The target is YwnH, a bacterial protein annotated as a putative phosphinothricin acetyltransferase. The site takes in the helix bearing Ile24, Asp27 and Ile28... 

Target sequence: MTIRRANENDIPRLLELLEQVLQIHADIRPDIFIPGTTKYTNEELAQMIKDDTKPIYVAADENDNCLGYAFCQLREQPFSNNMVPFTSLFIDDLCVDASTRGQHIGEQLFVHVKEEAKRLGCYEVTLNVWAGNTSAEKFYEKMGLKTKEQQMEYIL

The starting binder is an 89-residue minibinder: MRRIRIEEKEMTFEEVKEFLEELKKEGDFKLKLLFFYDEDDDPEPVLIVRLPDGTQINIIGIEGVDAEELAEYLKKEYGLDDVKPLFVN

Folding the sequences together gives this model.
């Protein structure tokens, strides 16, 4: 088991998992997500893999097959006179194939992202969890994350 | 973008069974069973119910049944195949 930066050979598997993740989100919030669409094209992924400000990490098995990923973004705190400037590593999308249950791939992937955030000089690691996804909430609480802010909606 | 009314409800397994039996009397509805991956515990199910009027009910917190038994019941009684779980945020 190896956790590394994604490369071009991972693209077919990344697209497959991204499609499955989209379908889950569209099932839960069909008012927001459009199934059968593409978050990233093949060309966009190829460029993102080379972009060190948007690191993509993969967990790969002995055969170099991707079992999970973390799409991350380096974010600088926007300008504000009343805020301390800092860099965050934002986890936009973290996914682990259920076939790996019991191997702690999600924990290993998150720990790797934390170590990379330290190496990159980040103040924090952040992410969003969709409402109702209690498994993700429990997982990240176990990993030591605490609620920073909440976004609330009123559907008109 | 199509407007869909979304409701979230907690139900026990017994309540799920009663609810689906009542819907069966009223006509067509659609089901989908999702499992959120959990490393240590049984996968957490979400039962998606789409009504003919366009309302979607996401049933969560289904107590009184494990994930395998729930999936078997829904497959047997309603022909529903489950979706492979992923961990997602």
């Amino acid at each position: 088991m190896t956790i590394r930066r994604a490369n071009e050979n991972d693209i077919p598997r990344l697209l497959e998992l991204l499609e499955q993740v989209l379908q889950i989100h569209a099932d839960i919030r069909p008012d927001i997500f459009i199934p059968g669409t593409t978050k990233y094209t093949n060309e966009e992924l190829a460029q993102m893999i080379k972009d060190d400000t948007k690191p993509i990490y993969v967990a790969a098995d002995e055969n170099d097959n991707c079992l999970g990923y973390a799409f991350c973004q380096l974010r600088e705190q926007p300008f504000s006179n009343n805020m301390v400037p800092f860099t965050s590593l934002f986890i936009d999308d973290l996914c682990v194939d259920a076939s790996t249950r019991g191997q702690h791939i999600g924990e290993q992937l998150f720990v790797h992202v934390k170590e990379e955030a330290k190496r990159l000089g980040c103040y924090e690691v952040t992410l969003n969890v969709w409402a109702g996804n209690t498994s993700a909430e429990k997982f990240y609480e176990k990993m030591g994350l605490k609620t920073k802010e909440q976004q609330m909606e009123y559907i008109l | 973008m199509r407007r869909i009314r979304i409701e979230e409800k907690e139900m026990t397994f017994e309540e799920v069974k009663e609810f689906l039996e009542e819907l069966k009397k009223e006509g067509d509805f659609k089901l989908k069973l999702l499992f959120f991956y959990d490393e240590d515990d049984d996968p957490e199910p979400v039962l998606i119910v789409r009504l003919p009027d366009g309302t979607q009910i996401n049933i969560i917190g289904i107590e009184g049944v494990d994930a395998e038994e729930l999936a078997e019941y829904l497959k047997k009684e309603y022909g529903l195949d489950d979706v492979k779980p992923l961990f997602v945020n």

The binder's sheet meets the target at Ile24, Asp27, Ile28 and Pro30, its tail runs beside the target strand around Val96, and an acidic loop reaches toward the target's Arg101, His104 and Lys142. All structures and binding effects here are computed, and none has been measured. Swaps are always in the binder, and each mutant is compared with the reference, the best design so far.

## Mutant 1

p.Met1Gly + p.Glu44Asp + p.Ile60Phe outperforms the starting design in silico and becomes the reference. In strand 3, Asp44 keeps the glutamate's hydrogen bond to target Thr134 and adds bonds to the backbone of target Thr134 and Ser135. In strand 4, Phe60 reaches target Gly132, which isoleucine did not steadily do. Gly1 gives up only a marginal contact. Either new interaction could account for the gain.

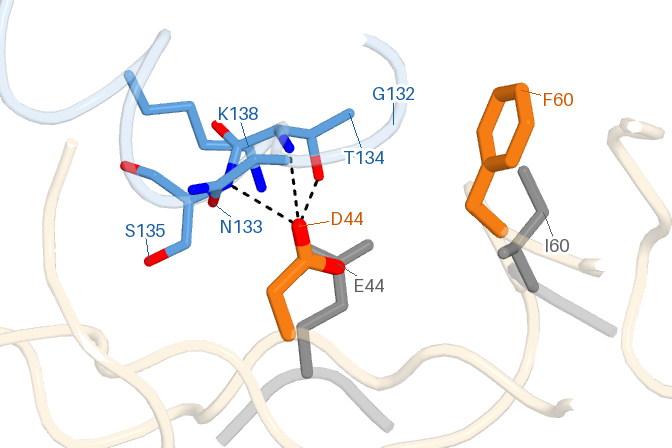
The swaps p.Glu44Asp + p.Ile60Phe near target Gly132, Thr134 and Ser135, with old side chains gray, new ones orange and target residues blue. Dashes in these pictures mark polar contacts in a single prediction; the text follows the consensus of the predictions, so the two can differ.

## Mutant 2

p.Phe60Tyr performs about the same in silico, so the reference stands. Both rings rest on target Gly132, and the added hydroxyl finds no partner on the target.

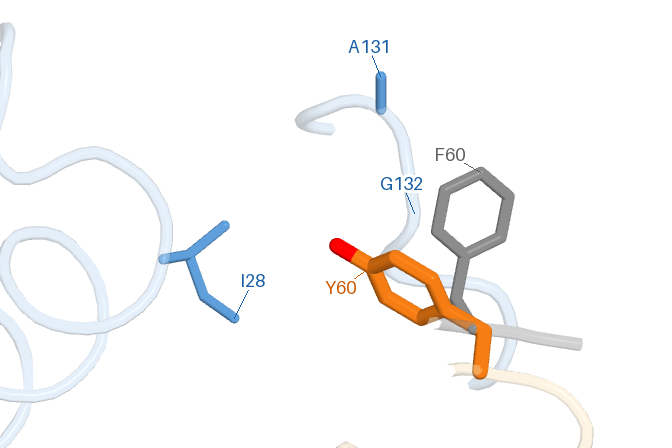
The swap p.Phe60Tyr beside target Ile28, Ala131 and Gly132.

## Mutant 3

p.Phe36Ala is predicted to destabilize the complex and is dropped. From strand 2, the phenylalanine lies against target Ile24, Ile28 and Asn133, whereas alanine only grazes target Ser135. This lone swap suggests that the hydrophobic patch needs a bulky side chain to cover it.

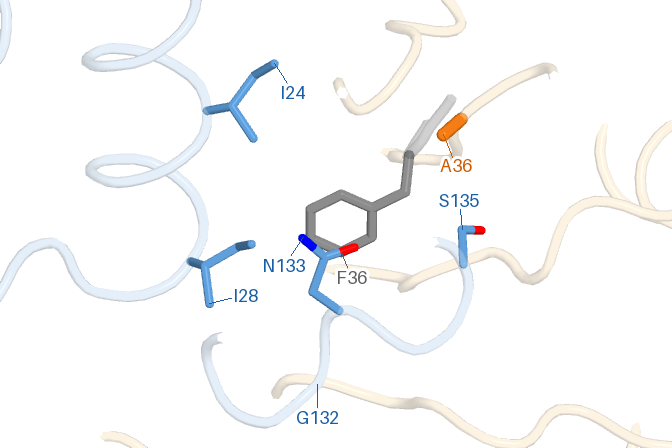
The swap p.Phe36Ala with target Ile24, Ile28, Asn133 and Ser135.

## Mutant 4

p.Ile6Tyr + p.Asn58Ile + p.Phe87Leu underperforms in silico. Tyr6 keeps contact with target Arg29 but loses Pro30 and Asp31. Ile58 touches target Ile28 but cannot make the asparagine's hydrogen bond to its backbone. In strand 5, Phe87 sits by target Val21, Ile24 and His25 in this comparison, while Leu87 lies against target Val96 and Phe139 and pairs with the Val96 backbone. No single cause can be isolated.

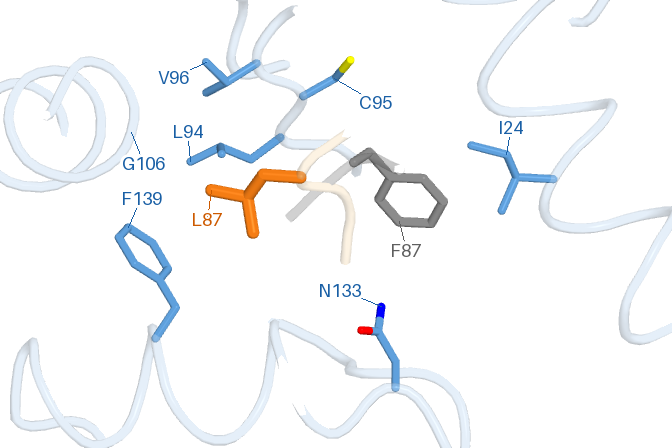
The swap p.Phe87Leu among target Ile24, Val96 and Phe139.

## Mutant 5

With p.Ile4Val + p.Lys32Arg + p.Pro85Lys, predicted stability is essentially unchanged, and the reference stays. Arg32 preserves the lysine's salt bridge to target Asp27, as expected when the charge is conserved. The smaller Val4 loosens contact with target Pro30, and Lys85, like proline, only skims target Ile24 and Ala98.

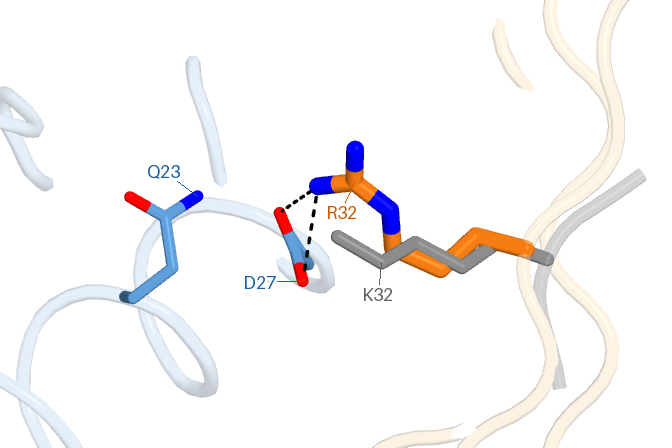
The swap p.Lys32Arg next to target Gln23 and Asp27.

## Mutant 6

p.Glu8Thr + p.Asp41Ser + p.Gln56Trp is predicted to destabilize the complex. In strand 4, Gln56 hydrogen-bonds to the backbone of target Asp27 and Ile28. Tryptophan leans on target Asp27 and Pro30 without those bonds, a plausible source of the loss. Thr8 sheds faint contacts, and Ser41 gains a backbone hydrogen bond to target Arg101.

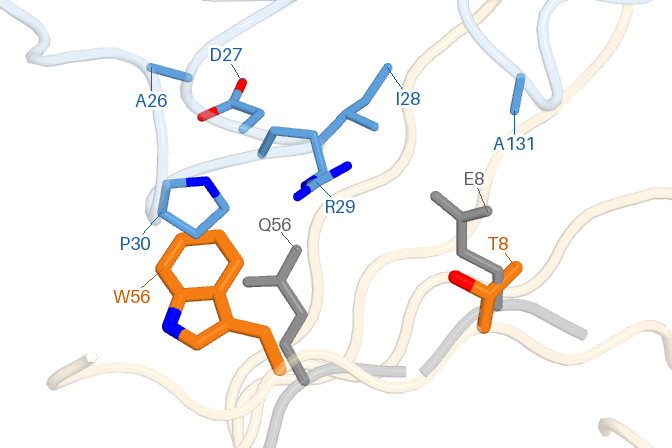
The swaps p.Gln56Trp + p.Glu8Thr with target Asp27, Ile28, Arg29 and Pro30.

## Mutant 7

p.Pro85Val is predicted to stabilize the complex and is carried forward. Where proline only brushes target Ile24 and Ala98, valine settles against Ile24. It also suits a strand better than proline does, so both packing and the geometry of strand 5 may contribute.

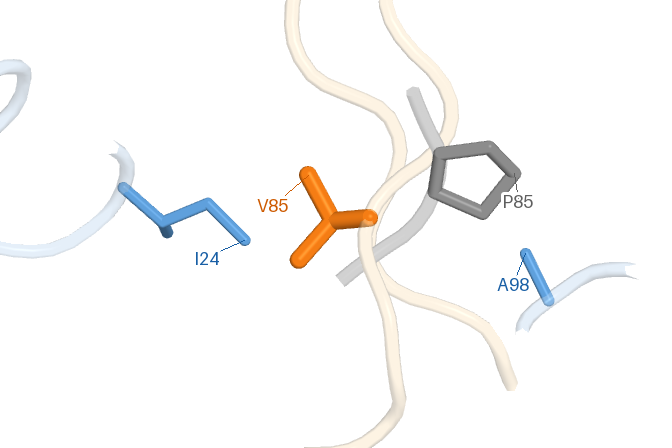
The swap p.Pro85Val with target Ile24 and Ala98.

## Mutant 8

p.Asp38Glu + p.Glu39Arg + p.Asn58Ala underperforms by a wide margin in silico. The mutant cannot be placed reliably on the target, so its contacts are unknown. In the reference, Asp38 bonds through its backbone to target Arg101, Glu39 to the backbone of target Gly102 and His104, and Asn58 to that of target Ile28. Reversing the charge at 39 or removing the amide at 58 could each be costly.

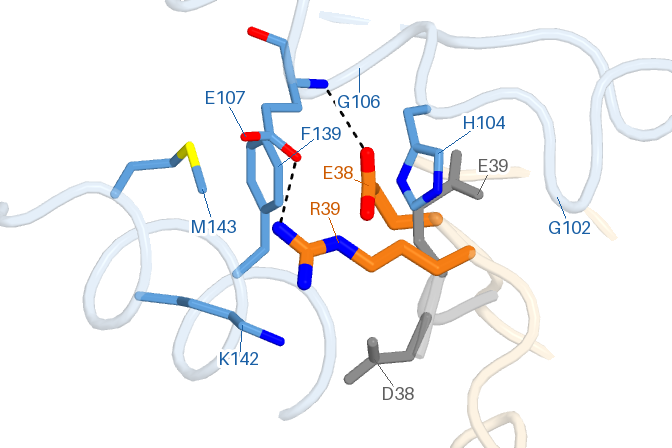
The swaps p.Glu39Arg + p.Asp38Glu near target Gly102, His104 and Lys142.

## Mutant 9

p.Leu34Ile + p.Glu39Asp + p.Phe87Arg outperforms the reference in silico and replaces it. Ile34 adds target Ile24 to the leucine's contact with Ile28. The shorter Asp39 shifts its hydrogen bonds to the backbone of target Ile105, Gly106 and Glu107, at the start of a helix, where free NH groups typically welcome a carboxylate.

Phe87 is modelled here against target Leu94, Ala136, Phe139 and Tyr140. Arg87 leaves them, keeps the backbone pairing with target Val96 and bonds to the backbone of target Ala98 and Thr100. The combination comes out ahead even though Asp39 and Arg87 sit near like charges, target Glu107 and Arg101 respectively.

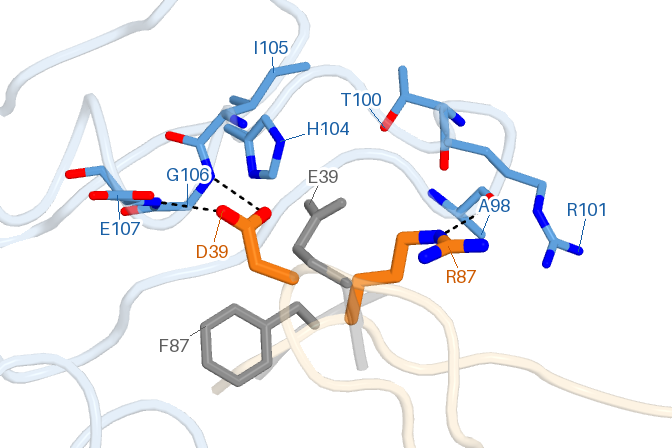
The swaps p.Phe87Arg + p.Glu39Asp with target Ala98, Thr100, Arg101 and Ile105 to Glu107.

## Mutant 10

p.Ile34Ser + p.Asp41Gln + p.Ile48Met is predicted to destabilize the complex severely, and no trustworthy binding arrangement emerges. In the reference, Ile34 covers target Ile24 and Ile28, Ile48 lies against target Asp27 and Ile28, and Asp41 is peripheral. A small polar serine facing the hydrophobic patch is a likely culprit, though it is not tested alone.

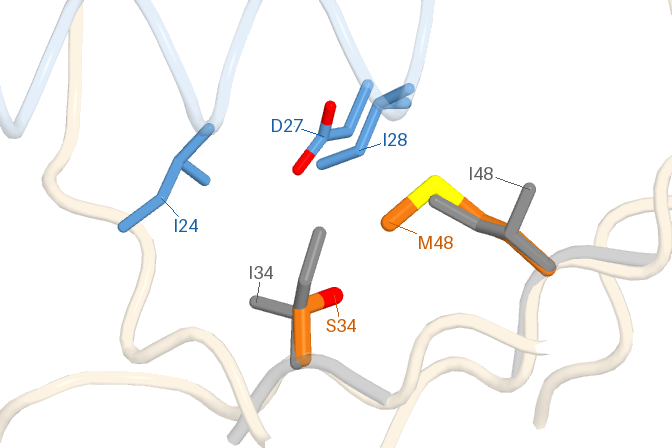
The swaps p.Ile34Ser + p.Ile48Met, overlaid on the reference's pose, with target Ile24, Asp27 and Ile28.

## Mutant 11

In silico, p.Ile4Arg + p.Asp44Thr + p.Leu86Glu underperforms badly. Leu86 in strand 5 nestles against target Ile24, but glutamate abandons it and only skirts target Cys95 to Ala98. Arg4 still meets target Pro30, and Thr44 still bonds to target Thr134 and the Ser135 backbone. Trading a hydrophobic contact for a charge at 86 therefore seems the likeliest cause.

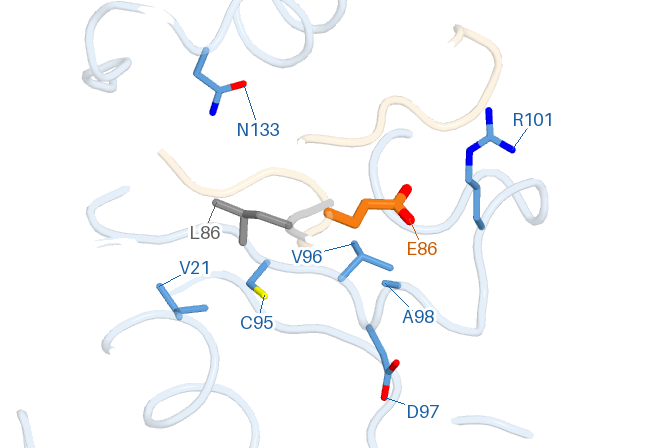
The swap p.Leu86Glu beside target Cys95, Val96, Asp97 and Ala98.

## Mutant 12

p.Arg50Ser + p.Lys76Glu + p.Val88Ile is predicted to stabilize the complex, making it the new reference. In the tail, Ile88 retains the valine's contacts with target Leu94, Phe139 and Tyr140 and its backbone bond to target Asn133, and also reaches target Gly106. The extra carbon may fill this pocket better. Ser50 and Glu76 have no lasting target contact, although both lower the binder's net charge and could act indirectly.

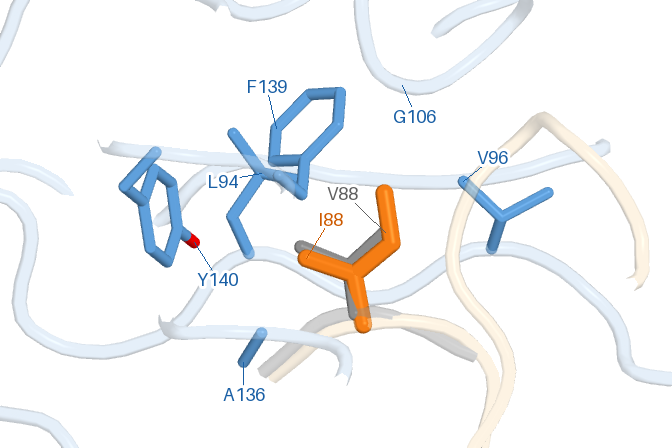
The swap p.Val88Ile among target Leu94, Gly106, Phe139 and Tyr140.

## Mutant 13

p.Pro43Val makes no appreciable difference in silico and is not kept. Either residue at this loop position has only a glancing contact with target Ser135.

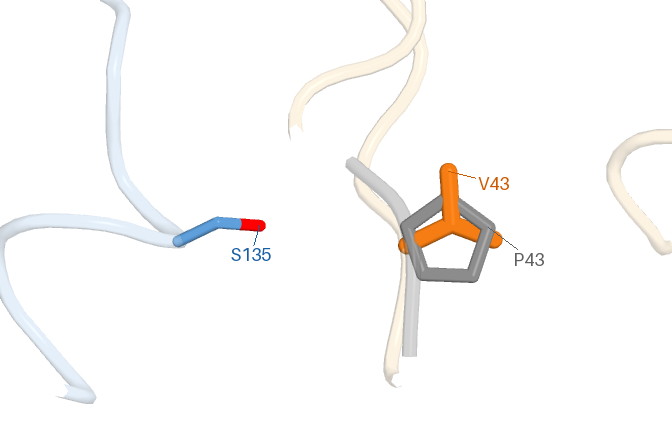
The swap p.Pro43Val near target Ser135.

## Mutant 14

p.Tyr78Phe leaves predicted stability about where it was, and the reference holds. The position is in helix 2, where neither ring engages the target.

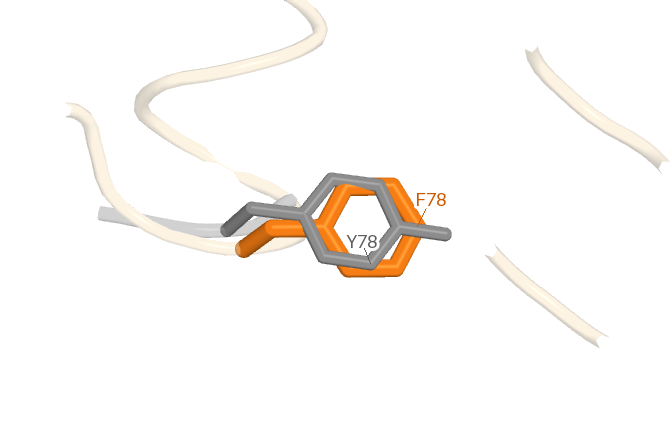
The swap p.Tyr78Phe, with no target residue close enough to draw.

## Mutant 15

p.Lys24Arg + p.Pro43Val + p.Ile48Val roughly matches the reference in silico without displacing it. Arg24 in helix 1 is off the interface, and Val43 remains marginal. In strand 3, Val48 loses the isoleucine's contact with target Ile28 and hardly reaches Asp27, so full contact here appears dispensable.

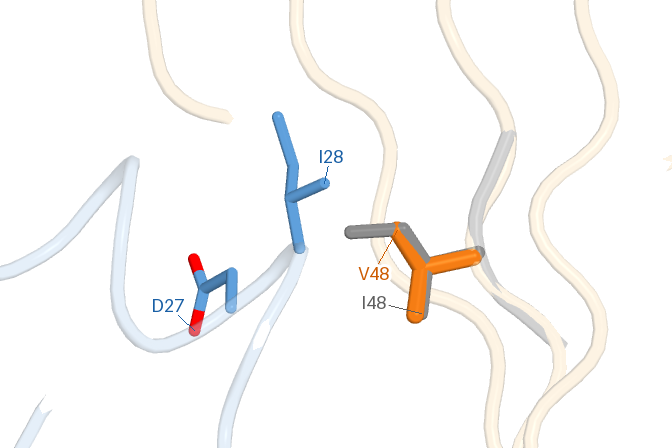
The swap p.Ile48Val with target Asp27 and Ile28.

## Mutant 16

p.Phe36Leu + p.Asp38Met + p.Asp39Ile underperforms in silico. Leu36 keeps target Asn133 but uncovers Ile24 and Ile28. Met38 trades a salt bridge with target Lys142 for contacts with target Leu94 and Ala136. Ile39 loses the hydrogen bonds to the backbone of target Gly106 and Glu107 and moves toward target Lys138 and Phe139. The new nonpolar contacts apparently do not repay these combined losses.

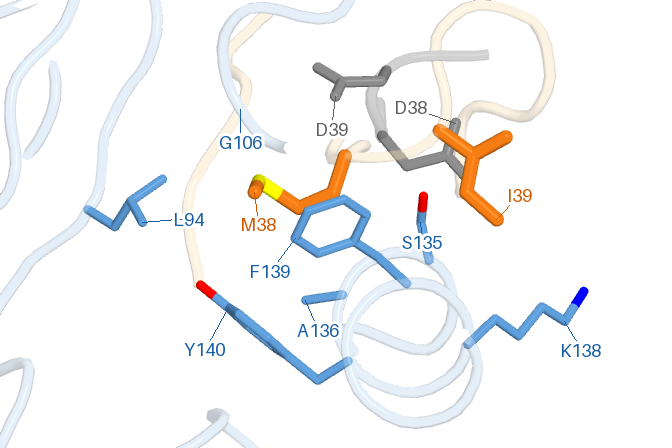
The swaps p.Asp39Ile + p.Asp38Met with target Leu94, Gly106, Ala136, Lys138 and Phe139.

## Mutant 17

A large destabilization is predicted for p.Asp40Glu + p.Ile48Arg + p.Arg87Ala. Glu40 keeps the salt bridge to target Lys142. Arg48 forms one with target Asp27 but gives up contact with Ile28. Ala87 loses both the backbone pairing with target Val96 and the bond to the Thr100 backbone. A loosened strand 5, a charge beside the hydrophobic patch, or both may be responsible.

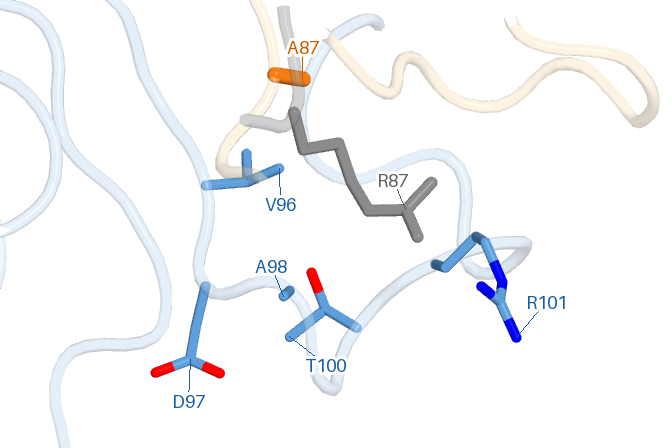
The swap p.Arg87Ala beside target Val96, Ala98, Thr100 and Arg101.

## Mutant 18

p.Asp44Asn + p.Ile48Leu + p.Val85Leu is on a par with the reference in silico and is not adopted. Asn44 bonds to target Thr134 in place of Ser135 and loses a salt bridge with target Lys138, suggesting that the charge is not essential. Leu48 retains contact with target Asp27 and Ile28, and Leu85 rests on target Ala98, as valine does in this reference.

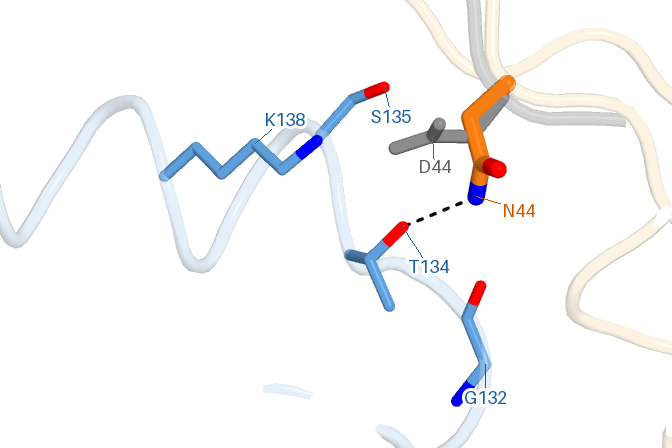
The swap p.Asp44Asn with target Thr134, Ser135 and Lys138.

## The resulting design

The best design overall is mutant 12, which also inherits the swaps of mutants 1, 7 and 9. It far outperforms the starting binder in silico, and its interface is predicted with confidence.

Final sequence: GRRIRIEEKEMTFEEVKEFLEELKKEGDFKLKLIFFYDDDDDPDPVLIVSLPDGTQINIFGIEGVDAEELAEYLKEEYGLDDVKVLRIN

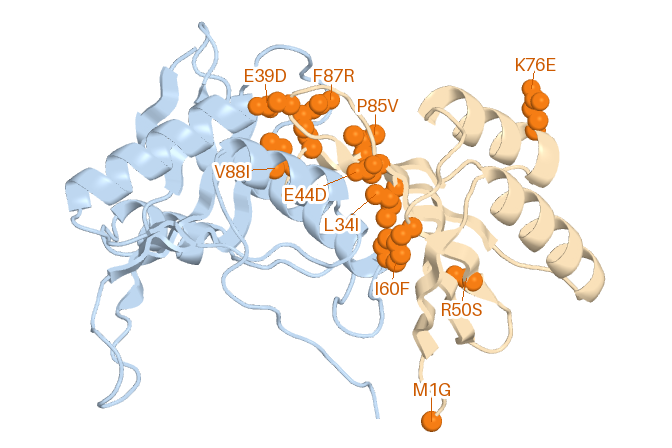
The whole final complex, with the target pale blue, the binder pale orange and side chains that differ from the start as orange spheres.

## What the target wants

The predictions favor hydrophobic cover for target Ile24 and Ile28, from binder Phe36, Ile34 and Leu86, with an aliphatic residue at 48. They also favor valine or leucine at binder position 85, an aromatic ring at 60 over target Gly132, and Ile88 in the pocket lined by target Leu94, Phe139 and Tyr140. Single swaps directly support Phe36 and Val85, while the other preferences are inferred from combinations.

Around this core, the favored designs hydrogen-bond to the target's backbone: binder Gln56 and Asn58 at target Asp27 and Ile28, Asp39 at target Gly106 and Glu107, and Arg87 at target Val96 and Thr100. They keep aspartate or asparagine at 44 near target Thr134 and Ser135, a positive residue at 32 for target Asp27, and acidic residues at 38 and 40 for target Lys142.

The predictions argue against shrinking binder Phe36 and, less directly, against serine at 34, charges at 48 or 86, alanine at 87, or removing the hydrogen-bonding side chains at 39, 56 and 58. The swaps tried at 43 and 78 are predicted to matter little.